# Reading a nanobody interface on an SH3b domain-containing protein

The target is an SH3b domain-containing protein, possibly just one domain of it, and the binder is a nanobody.

Target sequence: MIRTTMAMMLAAGTAAAQDYPALHAVTGVAPDDVLNLRAGPDAGAEIRGTLAPDATGVEVTAANDDGTWGRVNTGEGHAWASLSYLAPQEGGALPEVSSVTCFGTEPFWNYAVTQSGSATFSGVDEETATLQADAVRRAAGHSAPYVSVAGAPERQAVLVMTPDAQCSDGMSDRLFGLSATLVLTGQVSRALTGCCSIAPR

Starting nanobody: QVQLQESGGGLVQAGGSLRLSCAASGTISSGTIDGWYRQAPGKQREWVAGISLSGRTKYADFVKGRFTISRDNAKNTVFLQMNSLKPEDTAVYYCNRVDLLSEDFPGPWGKGTQVTVSS

Backbone model:
Amino acid sequence: MIRTTMAMMLAAGTAAAQDYPALHAVTGVAPDDVLNLRAGPDAGAEIRGTLAPDATGVEVTAANDDGTWGRVNTGEGHAWASLSYLAPQEGGALPEVSSVTCFGTEPFWNYAVTQSGSATFSGVDEETATLQADAVRRAAGHSAPYVSVAGAPERQAVLVMTPDAQCSDGMSDRLFGLSATLVLTGQVSRALTGCCSIAPR
Amino acid sequence: QVQLQESGGGLVQAGGSLRLSCAASGTISSGTIDGWYRQAPGKQREWVAGISLSGRTKYADFVKGRFTISRDNAKNTVFLQMNSLKPEDTAVYYCNRVDLLSEDFPGPWGKGTQVTVSS
């Protein structure tokens, strides 16, 4: 009588790794040179800006189709840099990144969360609110979305951040790598939508 | 720190026009959006129009088509051209600056400029 031993692989639901947005450092650029930021993912494209050879905290918001160029925001728009000269920083992505800022333009709002446990909400004609935030986490068993829960005595904030390489603030040519939903409770419950950036503040 | 000064208000007949100015001091950073707001007596302050550093504009539904926001970046000044004014446009008008990526959002409100539209 053959005993069949079924090895139960706990498939930790392997959340597919989120590559972007992620903080990068410039690497492989001589000290007297720069990393060009270009209008398209192509070495012949117009230069729109530069990064210093020692730049860190560079938020790459997406990659091009073949993964050779990274999209970054510069000024009031976005540009592309060769990923051959950008190295991902350890702890430079959600959920581990030190801070995330979410915002929208209809209405105008800002919400910043730090891994130190602070969250701050700002809106037009509203008092700035400070809340105590839990660590940012992935949705259980999934690679995304990311969730932050924060509280104060008479209010709560739930932030849901979803990978979205086409997130626009509607007021610039910037493109972010995260969309946001923010649910606020208190005297009046409401939901706000926008984008997020993990760039250092 | 940025200080904002509103001017150009006044008394005007319905159907008339006014041009408001908002002079700013201090530096402008990426992500800056300047806006006009208004508050009528007994009402909440409401957004009227906004303009980004690159010149993109948005308008509240109630004023679209009658008002035009613009900016002169060299003078760090924002304008609101108000045409076809109605009595319901009577309010104190304020400018303010937001930075989408900053907790300084918005800065302190100024005194504003009174717009009065008589019927």
């Amino acid at each position: 009588m053959i005993r069949t031993t079924m090895a139960m692989m706990l498939a930790a639901g392997t959340a597919a790794a989120q590559d972007y947005p992620a903080l990068h450092a410039v690497t492989g650029v001589a000290p007297d040179d720069v990393l060009n930021l270009r209008a398209g993912p192509d070495a012949g494209a117009e230069i729109r800006g530069t990064l210093a050879p020692d730049a860190t905290g560079v938020e790459v918001t997406a990659a091009n189709d073949d993964g050779t160029w990274g999209r970054v925001n510069t000024g009031e728009g976005h540009a592309w840099a060769s990923l051959s000269y950008l190295a991902p920083q350890e702890g430079g992505a959600l959920p581990e990144v030190s801070s995330v800022t979410c915002f929208g333009t209809e209405p105008f709002w800002n919400y910043a969360v730090t891994q130190s446990g602070s969250a701050t909400f700002s809106g037009v004609d509203e008092e700035t609110a400070t809340l105590q935030a839990d660590a940012v986490r992935r949705a259980a068993g999934h690679s995304a979305p990311y969730v932050s829960v924060a509280g104060a005595p008479e209010r709560q904030a739930v932030l849901v951040m979803t990978p979205d390489a086409q997130c626009s603030d509607g007021m610039s040519d910037r493109l972010f790598g995260l969309s946001a939903t923010l649910v606020l409770t208190g005297q009046v419950s409401r939901a706000l939508t926008g984008c997020c950036s993990i760039a250092p503040r | 720190q940025v200080q904002l000064q509103e001017s150009g208000g006044g008394l005007v007949q319905a159907g008339g026009s006014l041009r408001l100015s908002c002079a700013a001091s201090g530096t402008i950073s990426s992500g800056t959006i300047d806006g006009w707001y208004r508050q009528a007596p007994g009402k909440q302050r409401e957004w009227v129009a906004g303009i980004s550093l690159s010149g993109r504009t948005k308008y509240a539904d109630f004023v679209k088509g009658r008002f035009t926001i613009s900016r002169d970046n060299a003078k760090n000044t924002v304008f609101l051209q108000m045409n076809s004014l109605k009595p319901e446009d009577t309010a104190v008008y304020y400018c303010n600056r937001v930075d989408l990526l900053s907790e300084d959002f918005p800065g302190p409100w100024g005194k504003g400029t009174q717009v009065t539209v008589s019927s």

The site combines strands, which carry target F103, N110 and S122, with loops, which carry target E76, F108, V124 and M171 to D173. The nanobody meets it with all three CDR loops and some framework. Residues are numbered sequentially along each chain, not by an antibody scheme.

All structures and binding outcomes here are computed, not measured. Each mutant changes the nanobody and is compared with the parent, the best design so far.

## 1. I33L/R56H

Does I33L/R56H bind better or worse than the parent?

Prediction: Worse.

In CDR1, leucine 33 lies against target F108 and M171, as isoleucine did. In CDR2, histidine 56 hydrogen-bonds to target D173, but arginine's salt bridge there and its hydrogen bond to the target S172 backbone disappear. Losing reach and charge plausibly hurts, though the leucine may contribute.

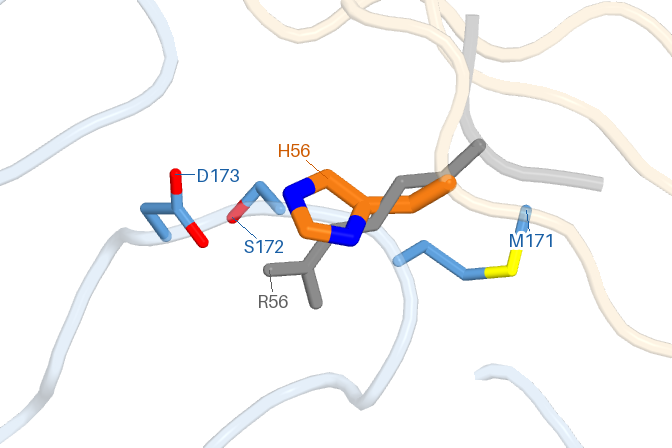
R56H beside target M171, S172 and D173, with the old side chain gray, the new one orange and the target's residues blue. The close-ups each come from a single predicted structure, whose polar contacts are dashed; the text follows the consensus of the predictions, so the two can differ.

## 2. I51P/R56F

Would I51P/R56F be preferred over the parent for engaging the target?

Prediction: No, the parent binds far better.

The mutant has no reliable pose, so the reasons are guesses. Phenylalanine cannot reproduce arginine's salt bridge with target D173. Binder I51 only grazes target M171, but proline there could distort CDR2.

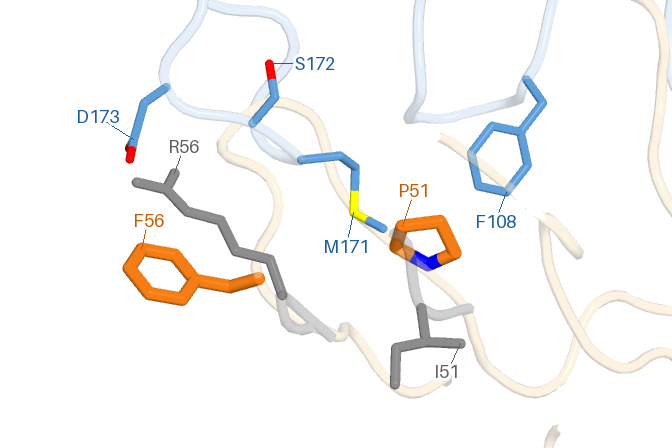
R56F and I51P laid onto the parent's pose, near target F108, M171, S172 and D173.

## 3. V98A/L100D

Any binding penalty from V98A/L100D?

Prediction: Yes, a large one.

No dependable pose emerges for these CDR3 changes. In the parent, L100 rests against target F103, T105 and D169, so aspartate would put a negative charge beside an aromatic ring and another acid. Alanine also shrinks binder V98, which lightly touches target F108 and V124.

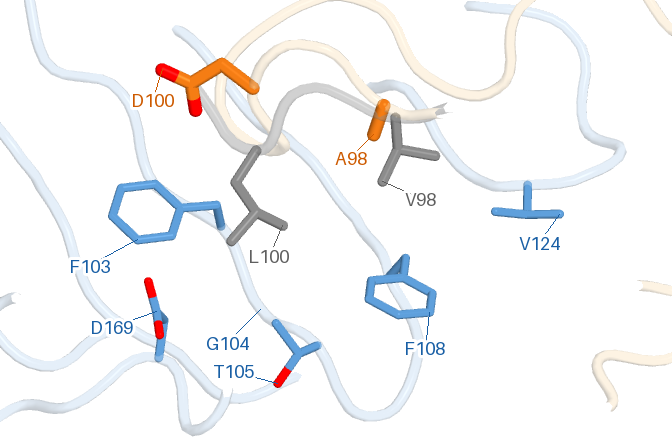
L100D and V98A laid onto the parent's pose, near target F103, T105, F108, V124 and D169.

## 4. I33W/S52F

Does I33W/S52F leave binding stronger or weaker?

Prediction: Much weaker.

The model cannot place this mutant with confidence. Both original side chains touch target M171, and binder S52 also hydrogen-bonds to its backbone. Two large rings probably crowd this spot.

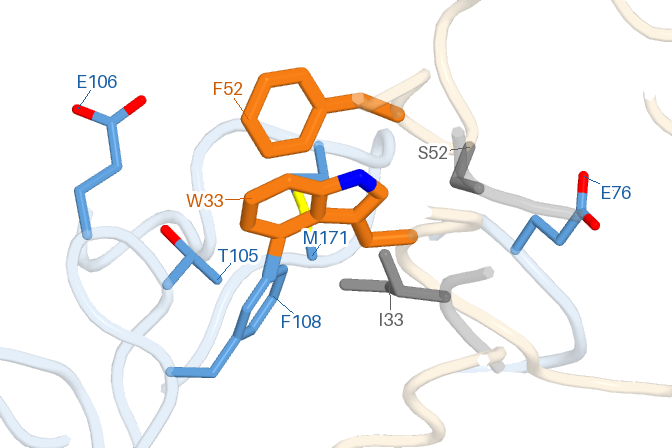
S52F and I33W near target E76, F108 and M171.

## 5. G31S/E103D

Would G31S/E103D be preferred over the parent?

Prediction: Yes, it binds better.

Both mutated residues actually touch less. In CDR1, position 31 gives up a backbone hydrogen bond to target E76 and just brushes target R174. In CDR3, the shorter acid loses its backbone bond to target S122 and sits loosely near target R201.

The gain may come from their surroundings. Binder S30 now hydrogen-bonds through its backbone to target R174, binder S52 switches from target M171 to E76, and binder S54 adds a backbone bond to that same glutamate. The pair is carried forward as the new parent.

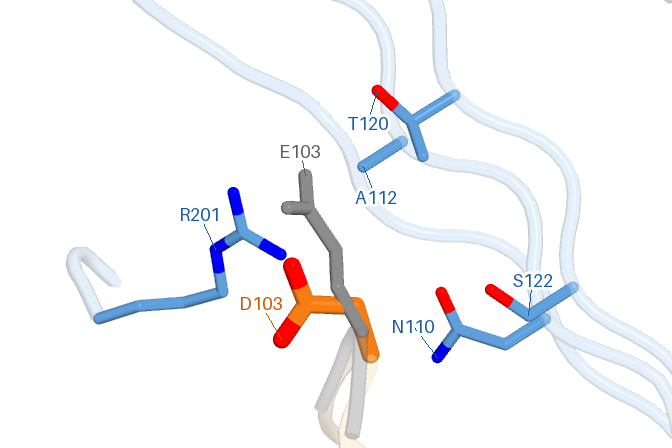
E103D near target N110, T120, S122 and R201.

## 6. T57A/P106V

Does T57A/P106V cost any binding?

Prediction: No, it brings a gain.

Position 57 in CDR2 has no stable target contact before or after. In CDR3, valine 106 only skims target G123 and V124, where proline pressed against V124. These contacts do not explain the improvement, although replacing proline might let the loop settle differently. Both mutations join G31S/E103D in the parent.

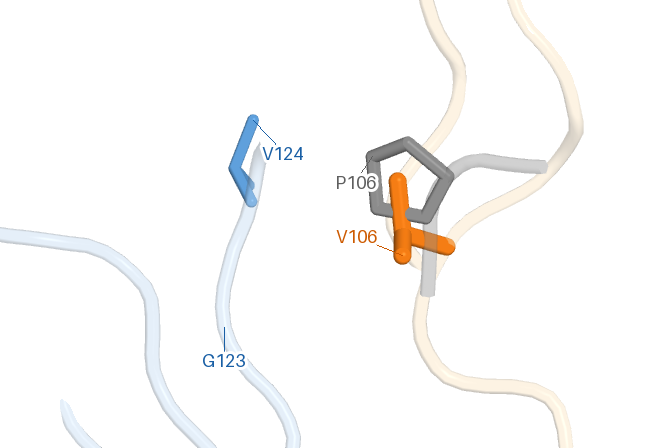
P106V beside target G123 and V124.

## 7. S29T/S54G

Is binding better or worse with S29T/S54G?

Prediction: Neither; it looks about equal.

Binder position 29 makes no lasting contact either way. Glycine 54 loses serine's side-chain hydrogen bond to target E76 but keeps the backbone one, suggesting that the hydroxyl is dispensable. The parent stays.

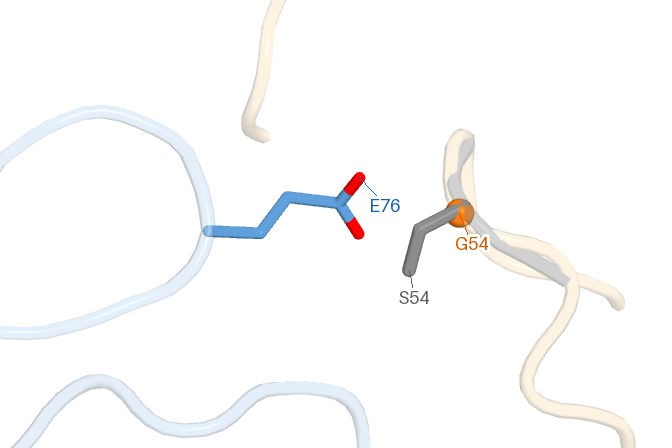
S54G beside target E76.

## 8. L53F/L100F

Would L53F/L100F engage the target better than the parent?

Prediction: No, the parent binds better.

In CDR2, phenylalanine 53 adds packing and a backbone hydrogen bond to target E76, which leucine hardly touched. Phenylalanine 100 keeps leucine's partners, but framework W47 loses target F108. The added bulk may shift the fit, though either ring could be responsible.

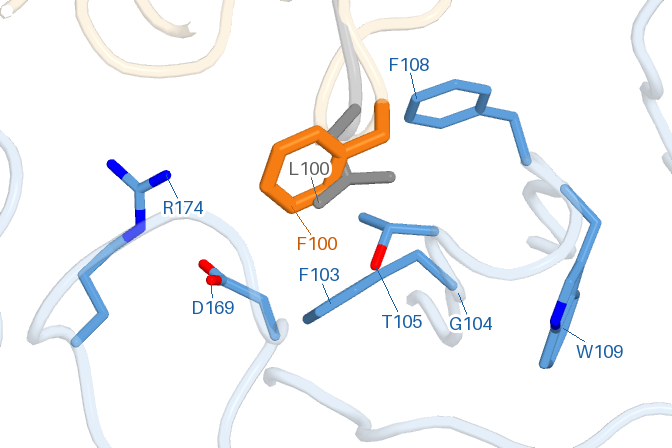
L100F among target F103, T105, F108 and D169.

## 9. S30G/I33E

Any binding penalty from S30G/I33E?

Prediction: Yes, a heavy one.

Glycine 30 keeps the backbone bond to target R174 but no longer touches target G75. Glutamate 33 still lies against target F108 and M171. Burying a charge against those greasy side chains is the likelier problem, even though the partners are unchanged.

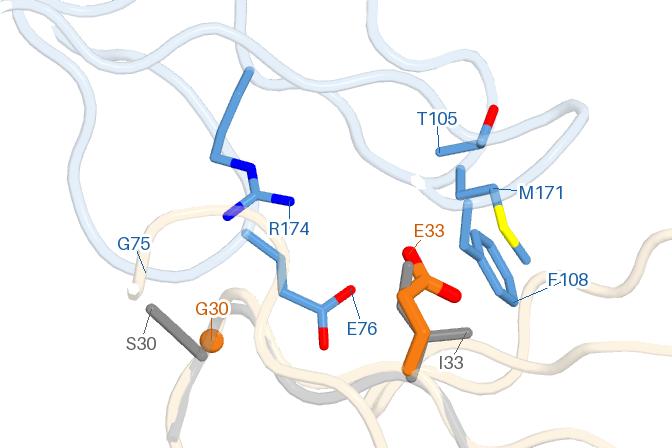
I33E and S30G near target G75, F108, M171 and R174.

## 10. L53Y/S102E

Does L53Y/S102E bind better or worse than the parent?

Prediction: Worse.

Tyrosine 53 gains the same contacts with target E76 that phenylalanine did. In CDR3, glutamate 102 stays at the fringe of target N110 and R201, forming no salt bridge. The contacts offer no clear cause for the decline.

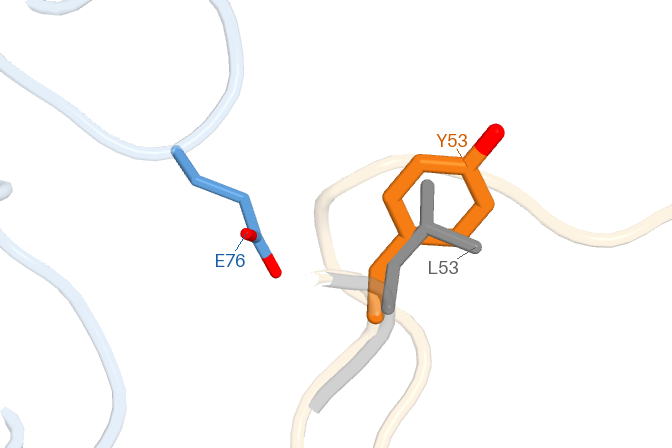
L53Y beside target E76.

## 11. L53S/F105E

Would L53S/F105E be preferred over the parent?

Prediction: No, the parent binds much better.

In the parent, F105 of CDR3 nestles against target F108, W109, N110, S122 and G123. Glutamate abandons that patch and only grazes target T128, while binder I33 and W47 also lose target F108. Serine 53 gains a hydrogen bond to target E76, but the loss of hydrophobic packing probably dominates.

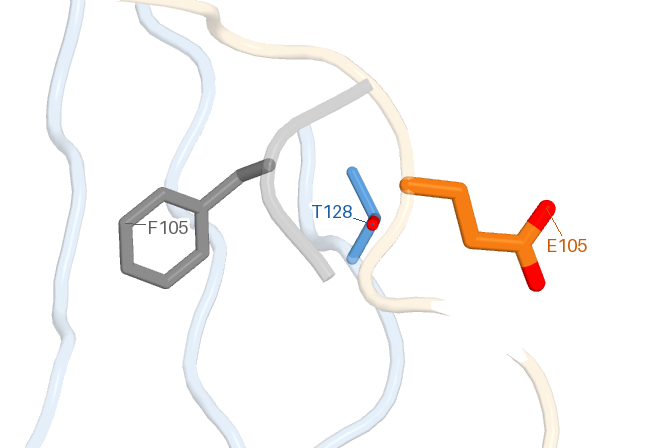
F105E near target T128, with the parent laid onto the new pose.

## 12. R56A/F105W

Is there a binding cost to R56A/F105W?

Prediction: Yes, there is a cost.

Tryptophan 105 covers the same patch as phenylalanine. Alanine 56 keeps only target M171, losing S172 and D173, and the framework salt bridge from binder R45 to target D125 also goes. The missing arginine at 56 is a plausible cause, but the larger ring is not cleared.

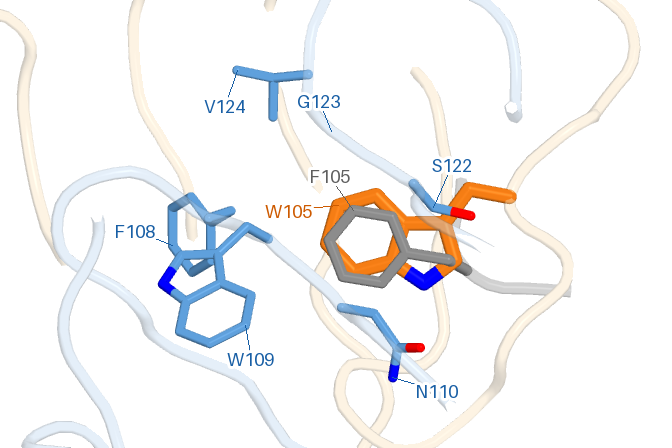
F105W against target F108, W109, N110, S122 and G123.

## 13. S102I/F105I

Does S102I/F105I strengthen or weaken binding?

Prediction: It weakens it.

Isoleucine 102 gains a backbone hydrogen bond to target N110, and isoleucine 105 keeps phenylalanine's partners. The contacts alone do not account for the result. A branched side chain may fill the patch beside target F108 less snugly than a flat ring.

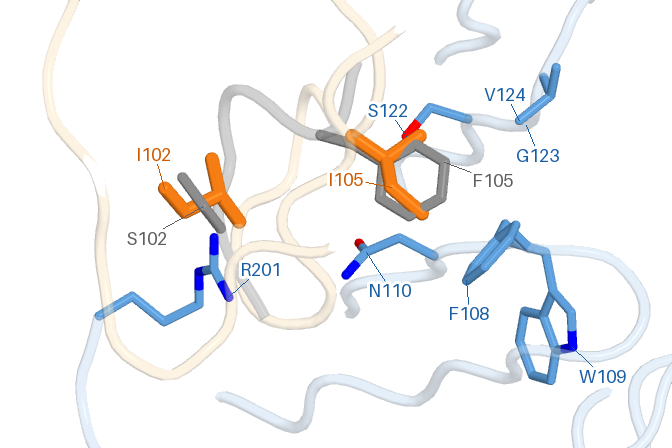
F105I and S102I near target F108, W109, N110, S122 and R201.

## 14. S52Y/F105W

Would S52Y/F105W engage the target better than the parent?

Prediction: No, the parent is far stronger.

Tyrosine 52 trades serine's hydrogen bond to target E76 for packing against target E76, M171 and S172. Binder R56 loses target M171 and its bond to the S172 backbone, as though crowded out. Tryptophan 105 holds its patch and also reaches target V124. As in mutant 4, a ring at 52 accompanies a steep predicted drop.

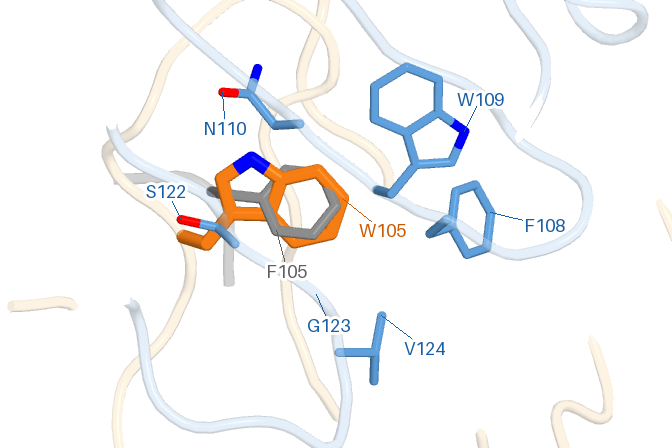
F105W against target F108, W109, N110, S122, G123 and V124.

## 15. I33V/L101F

Any binding penalty from I33V/L101F?

Prediction: None, and no bonus either.

Valine 33 preserves the hydrophobic contact with target F108 and M171. In CDR3, phenylalanine 101 extends beyond target F103 to R174, F176 and R201. Its neighbor L100, however, leaves target F103 and D169 for F108, so gains and losses may cancel. The parent is retained.

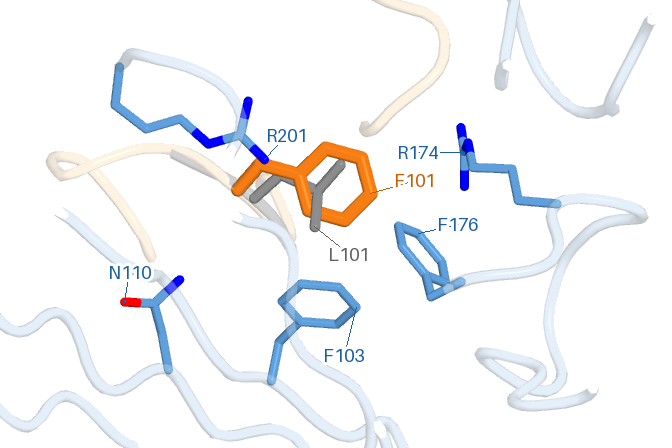
L101F among target F103, R174, F176 and R201.

## 16. R56Q/V98F

Is binding better or worse with R56Q/V98F?

Prediction: Far worse.

Neutral glutamine 56 keeps target M171 but loses S172 and D173. Phenylalanine 98 spreads from target F108 to W109 and V124, apparently displacing binder F105 from target F108. Framework R45 also loses target D125. Lost charge pairing and crowding could both contribute.

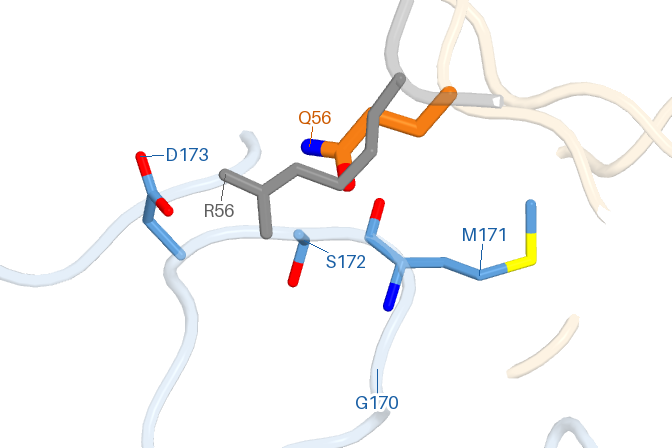
R56Q near target G170, M171, S172 and D173.

## 17. R56Q/D103W

Would R56Q/D103W be preferred over the parent?

Prediction: No, the parent binds far better.

Glutamine 56 again touches only target M171. Binder D103 forms a salt bridge with target R201 in the current parent, whereas tryptophan moves into the patch that F105 occupies in the parent. Binder R45 again leaves target D125. The new packing seems a poor trade for the lost charge pairs.

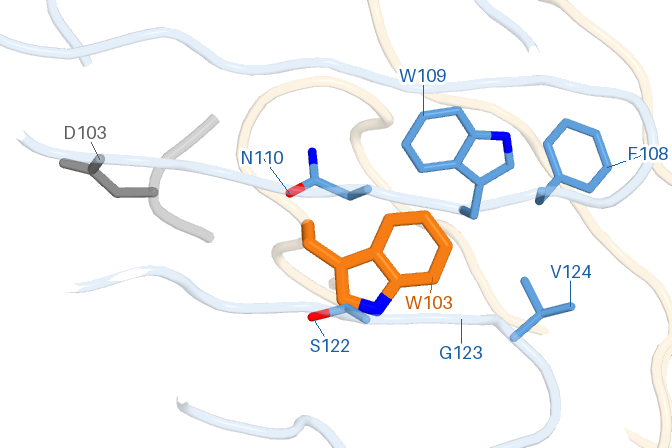
D103W near target F108, W109, N110, S122 and V124, with the parent laid onto the new pose.

## 18. S31D/F105Y

Does S31D/F105Y carry a binding penalty?

Prediction: Yes, it does.

Aspartate 31 gains a salt bridge to target R174, while binder S30 loses its backbone bond to that residue. Tyrosine 105 slips out of phenylalanine's patch and only brushes target G123 and V124. Its hydroxyl may be hard to accommodate there.

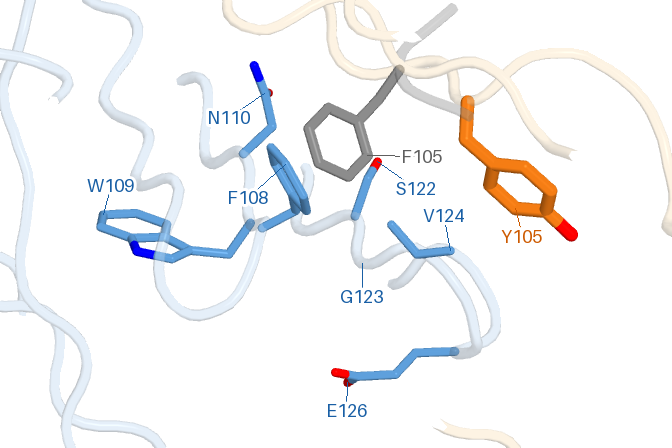
F105Y near target F108, W109, N110, G123 and V124.

## What this target wants

The best design is mutant 6, carrying G31S/T57A/E103D/P106V. It has a confidently modeled interface and is predicted to bind far better than the starting nanobody.

Final sequence: QVQLQESGGGLVQAGGSLRLSCAASGTISSSTIDGWYRQAPGKQREWVAGISLSGRAKYADFVKGRFTISRDNAKNTVFLQMNSLKPEDTAVYYCNRVDLLSDDFVGPWGKGTQVTVSS

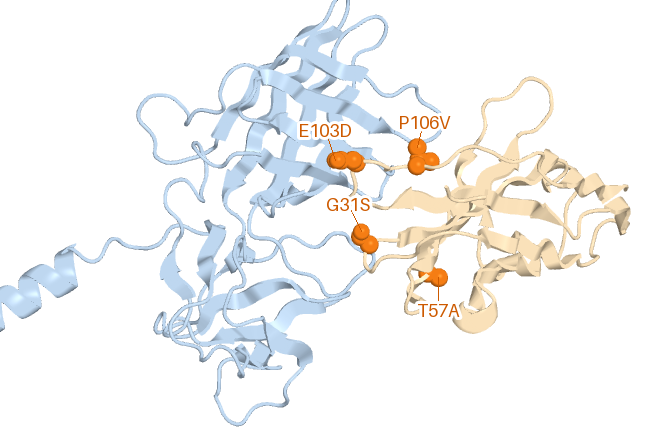
The final complex, with the target pale blue, the binder pale orange and side chains that differ from the start shown as orange spheres.

Because mutations came in pairs, preferences at single positions remain inferences. The predictions favor a hydrophobic core around target F108: phenylalanine at binder 105, isoleucine or valine at 33, and valine at 98, supported by framework W47. Nearby, binder L100 and L101 cover target F103, with phenylalanine apparently tolerated at 101, while framework Y37 and W109 cover target V124.

Around that core, they favor matched charges: binder R56 with target D173, binder K58 with target E106, binder R45 with target D125, and binder D103 with target R201. Small residues at binder 52 and 54 supply hydrogen bonds to target E76.

The predictions disfavor acids at binder 33, 100 and 105, and rings at 52, 53 and 98. Every mutant that replaces binder R56 or F105 is predicted to bind worse. Extra contacts alone earn little here, and the favored design keeps its hydrophobic core snug and its salt bridges intact.